User: The target is a bacterial DUF302 domain-containing protein.

Target sequence: MLAGLFHWYSPYDVAQTARQLEDALKVQGFTIFTHFDHSRAAQEVGYQMLPTVVLVFGNPKGGTPLMLAAPTLAIDLPSKILIRQDKNLTVEVFFNTMAYLKERHHLINMDKEVIDFDQKVREIIRSSLRPHHRCV

Starting binder: SDDDFDNFQEFVEILPDLQKKLGISPEVFQRAIRAYLKLSPEQARLFIEILKDLELAREFLAKFAGNRGDDVAFVEKYVEEWAKSQ

Folding the sequences together gives this model.
Amino acid sequence: MLAGLFHWYSPYDVAQTARQLEDALKVQGFTIFTHFDHSRAAQEVGYQMLPTVVLVFGNPKGGTPLMLAAPTLAIDLPSKILIRQDKNLTVEVFFNTMAYLKERHHLINMDKEVIDFDQKVREIIRSSLRPHHRCV
Amino acid sequence: SDDDFDNFQEFVEILPDLQKKLGISPEVFQRAIRAYLKLSPEQARLFIEILKDLELAREFLAKFAGNRGDDVAFVEKYVEEWAKSQ
């Protein structure tokens, strides 16, 4: 268990998981700033890495007040979700929580804003990772 | 549904412990996950209940690992027969 990371399993492959999360984040008003495809980058320099993508997302309306209150937070924003396949071929999703970043950067106030943000992202992820079972 | 989400998390979280205790291969894990995803919610819940009990899991996995047919059909039949015996 890693400090500051929420963790889930996805029933979908890495590419589909990333698309579903991106779409859900956009519907909820977030901007997707970029993707980092680490496995592709690794391949370009001669290594093999199982699929690994980082989504970089945020909302300046929410992030700006936090950075004004704790300016060093800018090094860790926008927020990030990691989607990766492990060696057992399970697909994992990690979210780098604002609660952890708040502690790292000594943000003294704004507990509610941080809790609400992390809860909103958690619910987006849970909704995106729901398996589709066969109807009886 | 939120139950389907929680059940899937629970299912996948069980598998590493079973690998340590029973020595099953990652390939058998992936076959089990793929089968799980094609079950009805009721069948998926039964599958979880079997795998949560070490001795039931041992018996199931010994037979499942050797299955050469359709894994989904194997699991459906197994969990339904187990449920009737309860």
């Amino acid at each position: 268990m890693l400090a500051g990371l929420f963790h889930w399993y996805s029933p979908y492959d890495v590419a589909q998981t990333a698309r579903q999360l991106e779409d859900a984040l956009k519907v909820q008003g977030f901007t997707i700033f970029t993707h980092f495809d680490h496995s592709r980058a690794a391949q370009e320099v001669g290594y093999q890495m199982l699929p690994t993508v980082v989504l970089v997302f945020g909302n300046p309306k929410g992030g700006t007040p936090l950075m004004l209150a704790a300016p060093t937070l800018a090094i860790d924003l926008p927020s990030k979700i990691l989607i990766r396949q492990d060696k057992n071929l399970t697909v994992e999703v990690f979210f780098n929580t604002m609660a952890y970043l708040k502690e790292r950067h000594h943000l003294i106030n704004m507990d509610k804003e941080v809790i609400d943000f992390d809860q909103k992202v958690r619910e987006i992820i849970r909704s995106s990772l729901r398996p589709h079972h066969r109807c009886v | 549904s939120d139950d389907d989400f929680d059940n899937f998390q629970e299912f996948v979280e069980i598998l590493p412990d079973l690998q340590k205790k029973l020595g099953i291969s990652p390939e058998v894990f992936q076959r089990a996950i793929r089968a799980y995803l094609k079950l009805s919610p009721e069948q998926a819940r039964l599958f979880i209940e079997i795998l949560k009990d070490l001795e039931l899991a041992r018996e199931f996995l010994a037979k499942f690992a050797g299955n050469r047919g359709d894994d989904v059909a194997f699991v459906e039949k197994y969990v339904e027969e187990w449920a009737k015996s309860q």

Reply: All structures and binding outcomes here are computed predictions, and none has been measured.

User: What does D2N+F8K+L39E do?

Reply: Predicted affinity is much lower, with no reliable pose. Phe8, on the binder's first helix, had rested against target Tyr9, Ser10, Pro11 and Pro131. A charged lysine probably suits that ring-lined patch poorly, though the other swaps may contribute.

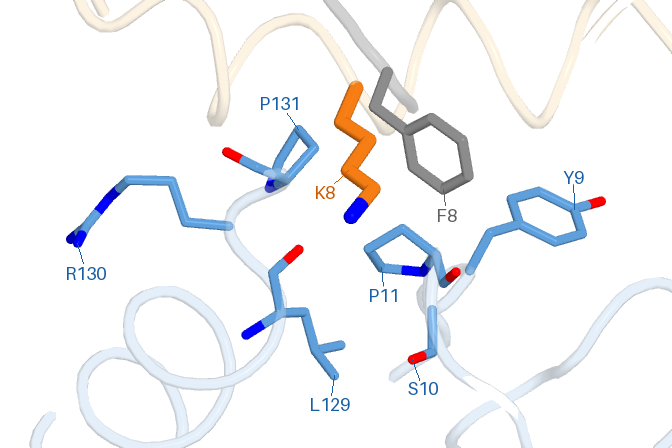
F8K overlaid on the starting pose near target Tyr9, Pro11 and Pro131, with the old side chain gray, the new orange and target residues blue. Only one of the repeated predictions is pictured each time, with dashes for its possible hydrogen bonds; the text follows the consensus of the predictions, so the two can differ.

User: And D2V+Y36L?

Reply: This mutant has lower predicted affinity. Binder position 2 only grazes the target either way. Tyr36, on the second helix, had leaned on target His133, which leucine fails to do, and binder Asp4 and Pro41 lose that histidine too. Weaker packing there is a plausible cause.

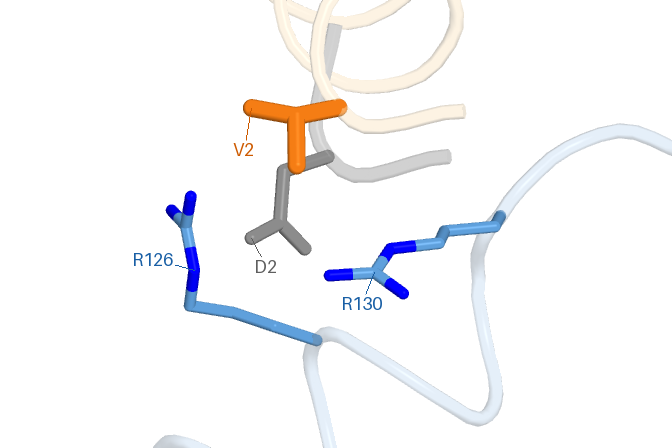
D2V beside target Arg126 and Arg130.

User: What about Q9A+L39M?

Reply: Predicted affinity is far lower, and no dependable pose emerges. Binder Gln9 had packed against target Trp8 and Tyr9 and hydrogen-bonded to the latter's backbone. Alanine cannot make that side-chain bond, so it is the likelier culprit.

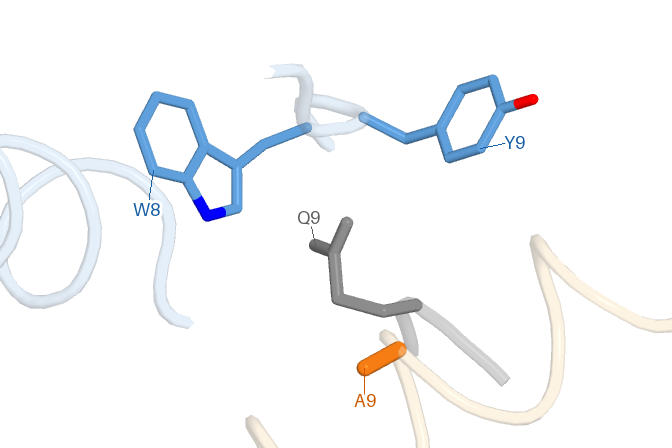
Q9A overlaid on the starting pose by target Trp8 and Tyr9.

User: How does D2W+Q19Y+L37Y fare?

Reply: Its predicted affinity is much lower, again without a trustworthy pose. Binder Leu37 had sat against target Pro11, while Asp2 and Gln19 hardly reached the target. Three bulky rings may crowd the interface, but their effects cannot be separated.

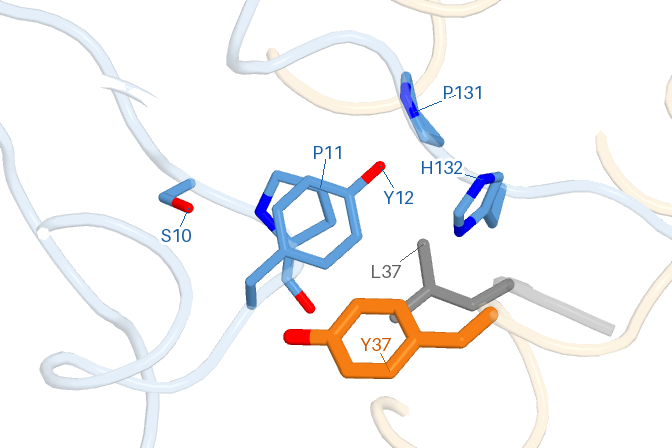
L37Y near target Pro11, Pro131 and His132.

User: What happens with V12A+P26Q?

Reply: Predicted affinity is about the same, so the starting binder stays. Alanine at binder position 12 still touches target Tyr9, as valine did. On the second helix, Gln26 trades proline's packing on target Asn88 for a hydrogen bond to the backbone of target Lys87.

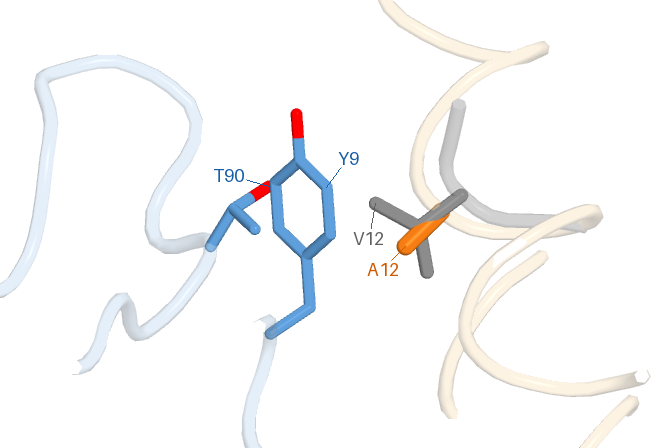
V12A with target Tyr9 and Thr90.

User: And D4P+F8Q?

Reply: Predicted affinity is far lower, leaving the pose uncertain. Binder Asp4 had lain against target Pro131 and His133, and proline may distort its helix. Phe8 again gives way to a polar side chain, suggesting that its ring matters, although neither mutant changes it alone.

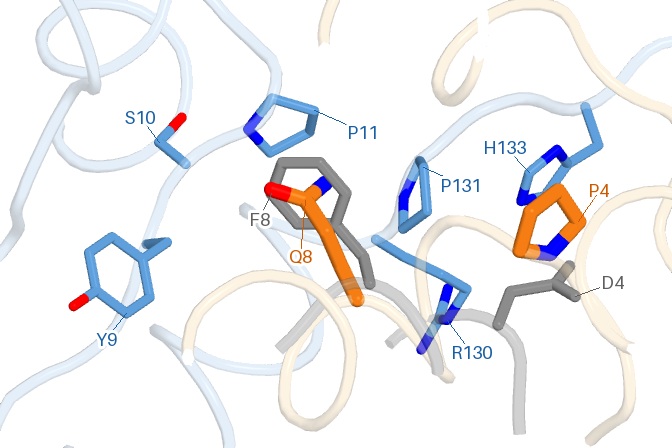
F8Q and D4P overlaid on the starting pose near target Tyr9, Pro11, Pro131 and His133.

User: What does V12M+P41K give?

Reply: Higher predicted affinity, making this the best design so far. The longer Met12 keeps valine's contact with target Tyr9 and also reaches target Thr90. On the binder's third helix, Lys41 only brushes target His133 and Arg134, where proline had packed on the histidine. Methionine's reach may help, but the pair shares the credit.

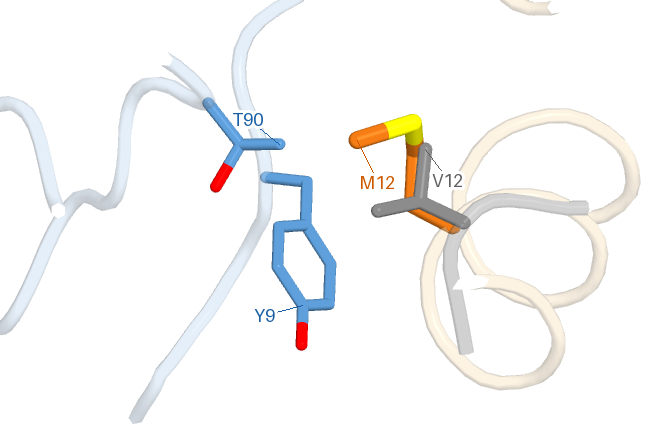
V12M with target Tyr9 and Thr90.

User: What if F5I+L39R goes onto that design?

Reply: Predicted affinity is lower. Binder Phe5 had nestled among target Trp8, Arg126 and Leu129, whereas isoleucine meets only Arg126 and Arg130, probably sacrificing useful hydrophobic packing. Arg39, in a binder loop, keeps leucine's backbone hydrogen bond to target His133. Binder Asp2 also ends up near the like-charged target Glu123.

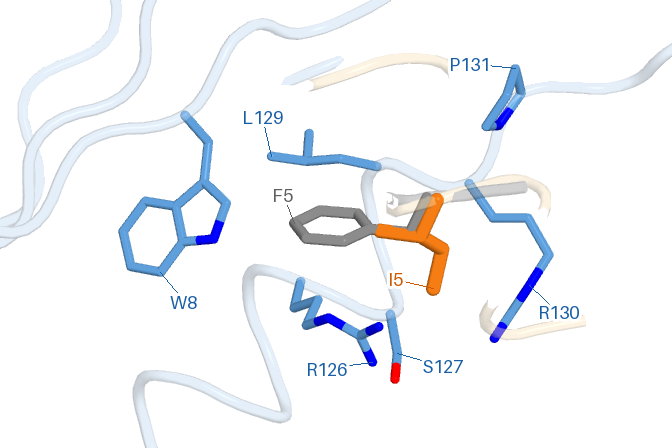
F5I among target Trp8, Arg126, Leu129 and Arg130.

User: How about Q30S+S40N?

Reply: Predicted affinity hardly moves, and neither swap is kept. Binder Ser30 retains glutamine's hydrogen bond to the backbone of target Asn88 but loses target Leu89. In the binder loop, Asn40 packs on target Arg134 and Val136 and bonds to the valine's backbone, where serine made only glancing contact. Gain and loss may cancel.

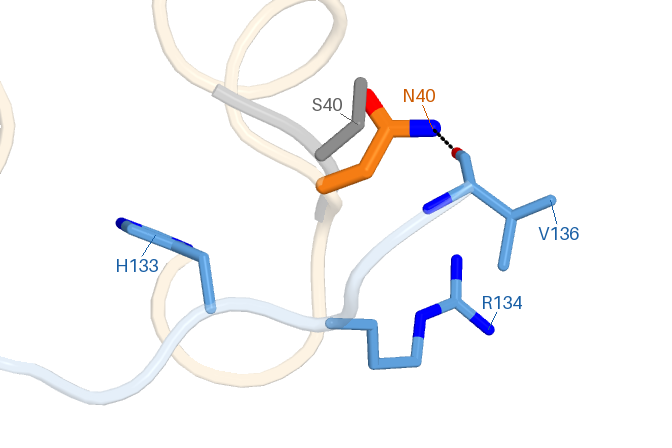
S40N beside target His133, Arg134 and Val136.

User: And D4E+F5Q?

Reply: Much lower predicted affinity results. Binder Glu4 keeps target His133 but loses Pro131. Binder Gln5 bonds to the backbone of target Arg126 and touches Leu129 and Arg130, yet gives up target Trp8. A new hydrogen bond seems a poor substitute for aromatic packing.

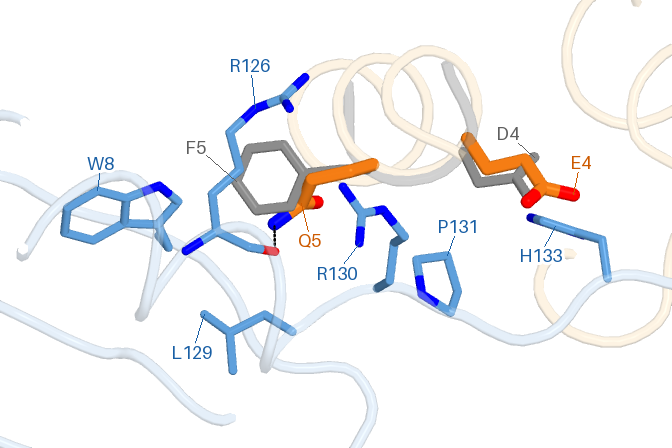
F5Q and D4E near target Trp8, Arg126, Pro131 and His133.

User: What does M12A+E42L do?

Reply: It leaves predicted affinity similar and is not carried forward. Binder Ala12 holds target Tyr9 but loses Thr90, and Leu42 drops glutamate's contact with target Val136. New packing around target Asn88 and Leu89 may compensate, but this casts doubt on methionine as the source of the earlier gain.

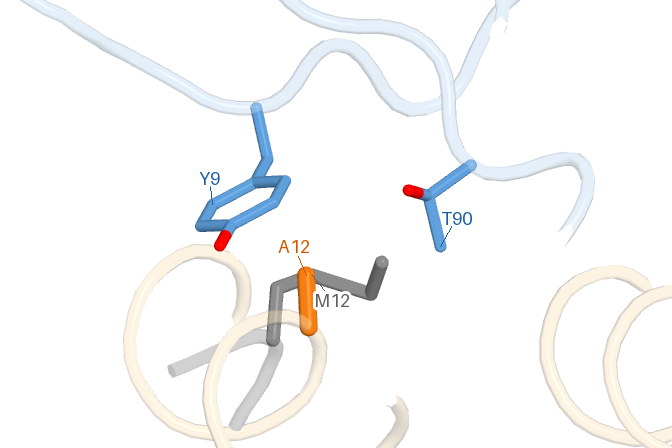
M12A with target Tyr9 and Thr90.

User: And D2N+E42A?

Reply: Predicted affinity is essentially unchanged, so these swaps are set aside. In the best design so far, binder Asp2 forms salt bridges with target Arg126 and Arg130, which neutral asparagine only skims. Binder Ala42 loses target Val136. These contacts look dispensable, though a new bond from binder Gln43 to target Arg134 may offset them.

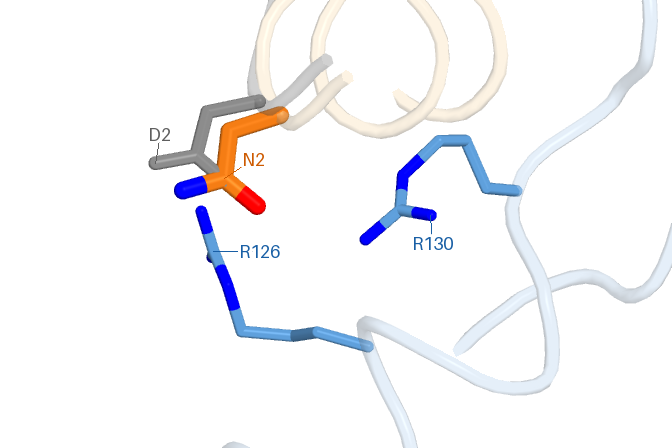
D2N beside target Arg126 and Arg130.

User: What comes of P16H+L39M?

Reply: Predicted affinity is higher, and this becomes the best design so far. Binder His16 packs against target Tyr9, which proline scarcely reached, and removing proline may steady the first helix. Met39 preserves the backbone bond to target His133. Its presence here also points toward Q9A as the trouble in Q9A+L39M.

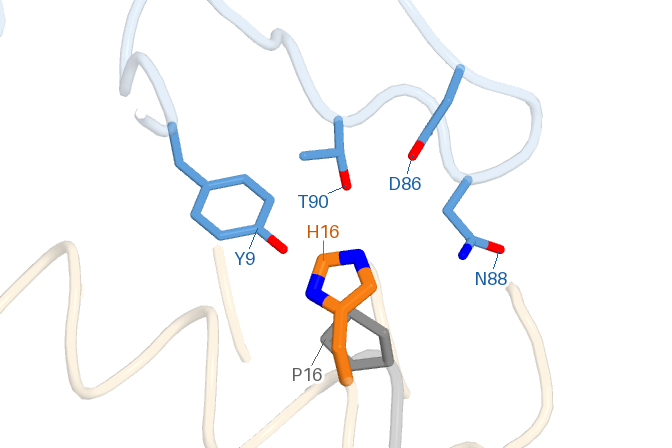
P16H near target Tyr9, Asn88 and Thr90.

User: What about H16N+A44N on top of that?

Reply: Predicted affinity comes out lower. Binder Asn16 merely grazes target Tyr9 and Asn88, while position 44 stays marginal to target His133. That supports a role for the histidine ring against the tyrosine.

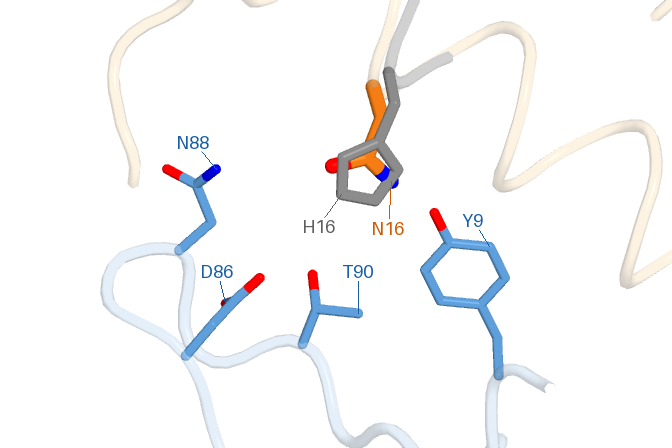
H16N near target Tyr9, Asn88 and Thr90.

User: And F5T+Y36E?

Reply: This pair has far lower predicted affinity. The small binder Thr5 retains only target Arg126, losing Trp8 and Leu129. Binder Glu36 exchanges tyrosine's packing on target His133 for a salt bridge and backbone bond to target Arg134. Those apparently cannot make up for losing two aromatic rings.

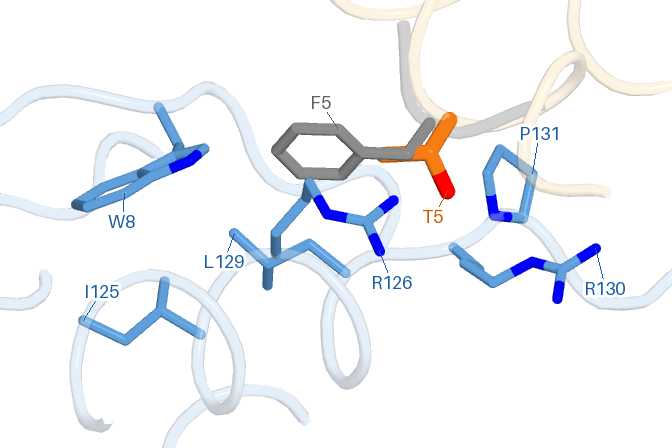
F5T among target Trp8, Arg126 and Leu129.

User: How does F5Y+I33M+A44M turn out?

Reply: Predicted affinity is lower. Binder Tyr5 keeps phenylalanine's partners and adds a hydrogen bond to target Trp8, Met44 now packs on target His133, and Met33 stays peripheral, like isoleucine. However, binder Ser1 and Met39 lose their backbone bonds to target Arg130 and His133. The added bulk may shift the fit, but no single swap can be blamed.

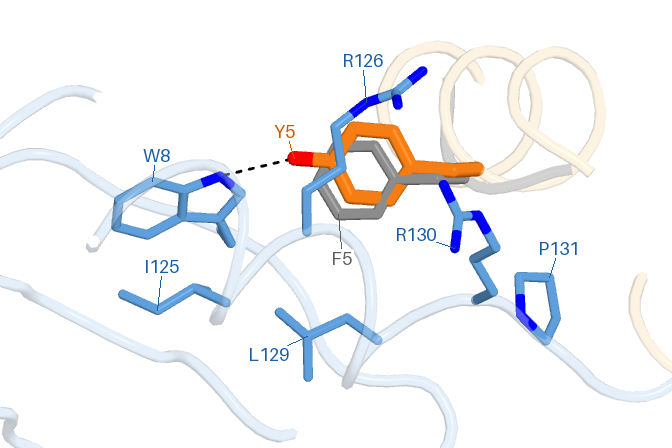
F5Y among target Trp8, Arg126 and Leu129.

User: What does Q19N+F29M+S40T do?

Reply: It gives higher predicted affinity and is now the best design so far. Binder Asn19 and Met29 keep their predecessors' hydrogen bond and packing, respectively, with target Asn88. Thr40, one methyl larger than serine, settles against target Arg134 and Val136. Binder His16 and Gln30 gain hydrogen bonds to target Thr90 and the Leu89 backbone. The benefit may be spread across both patches.

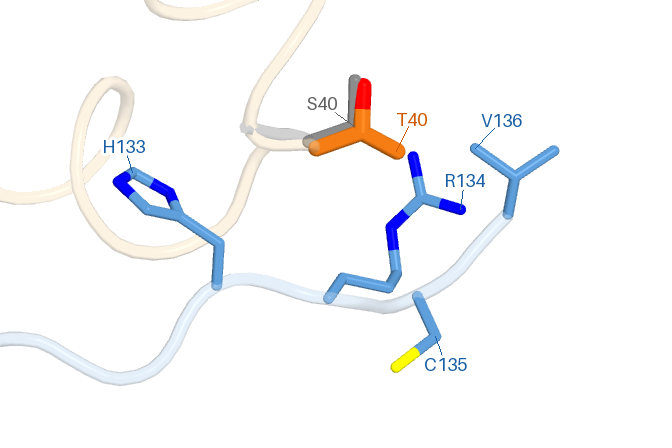
S40T beside target His133, Arg134 and Val136.

User: And N7D+A57G+F64L?

Reply: Predicted affinity stays level, and the swaps are not adopted. These positions, on the binder's first and fourth helices, make no lasting target contact before or after. Binder Tyr36 gains a backbone bond to target His133 without evident benefit.

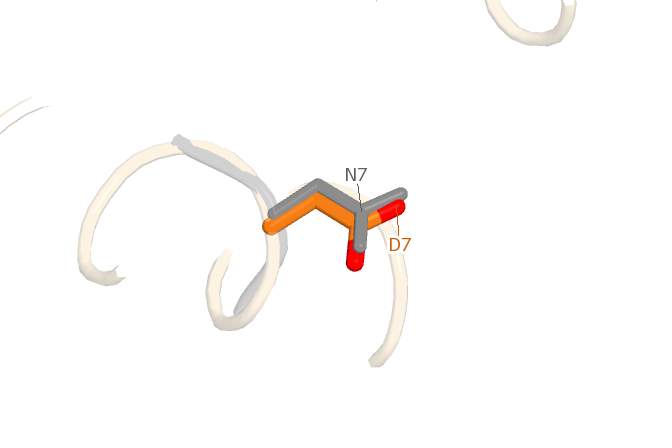
N7D, with no target residue close enough to draw.

User: What about S25T+F47L?

Reply: There is no appreciable change in predicted affinity, so neither is retained. Binder position 25, in a loop, and position 47, on the third helix, lack stable target contacts with either side chain, which probably explains it.

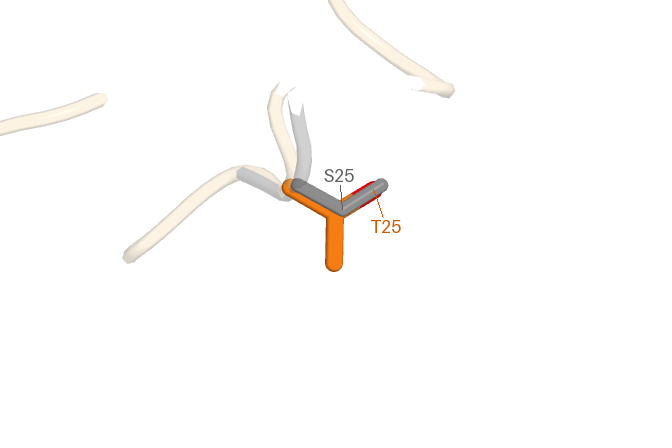
S25T, with no target residue near enough to show.

User: Which design is best overall?

Reply: The one carrying V12M+P16H+Q19N+F29M+L39M+S40T+P41K. Its predicted affinity is much higher than the starting binder's, and its interface is modelled with confidence.

Final sequence: SDDDFDNFQEFMEILHDLNKKLGISPEVMQRAIRAYLKMTKEQARLFIEILKDLELAREFLAKFAGNRGDDVAFVEKYVEEWAKSQ

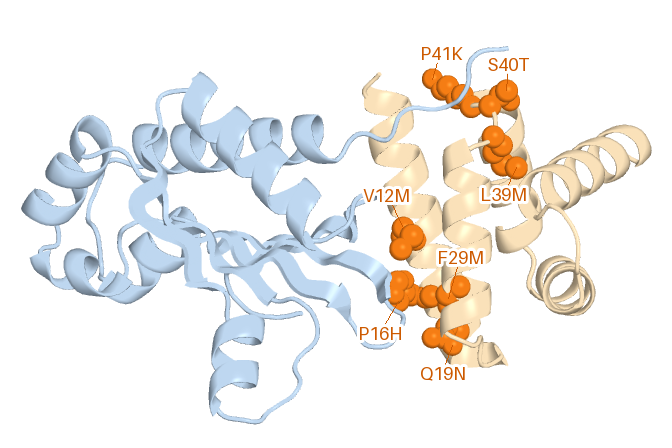
The final complex, with the target pale blue, the binder pale orange and side chains that differ from the start as orange spheres.

User: What does this target want from a binder?

Reply: The predictions favor a first helix with Phe5 against target Trp8, Arg126 and Leu129, Phe8 against target Tyr9, Pro11 and Pro131, and Gln9 bonding to the target Tyr9 backbone. A histidine ring at binder position 16 appears to help against that tyrosine, while position 12 accepts small or long nonpolar residues.

On one flank, the favored design meets target Asn88 and Leu89 with the amides of Asn19 and Gln30 and the nonpolar Pro26 and Met29. On the other, Tyr36 packs on target His133, Leu37 on target Pro11, and Thr40 on target Arg134 and Val136, while position 39 bonds through its backbone. Acidic binder residues complement the target's arginines, though Asp2 seems optional.

The predictions argue against replacing binder Phe5, Phe8, Gln9 or Tyr36, trading ring packing for polar bonds, or adding several bulky side chains at once. Because the swaps come in groups, these preferences remain inferences.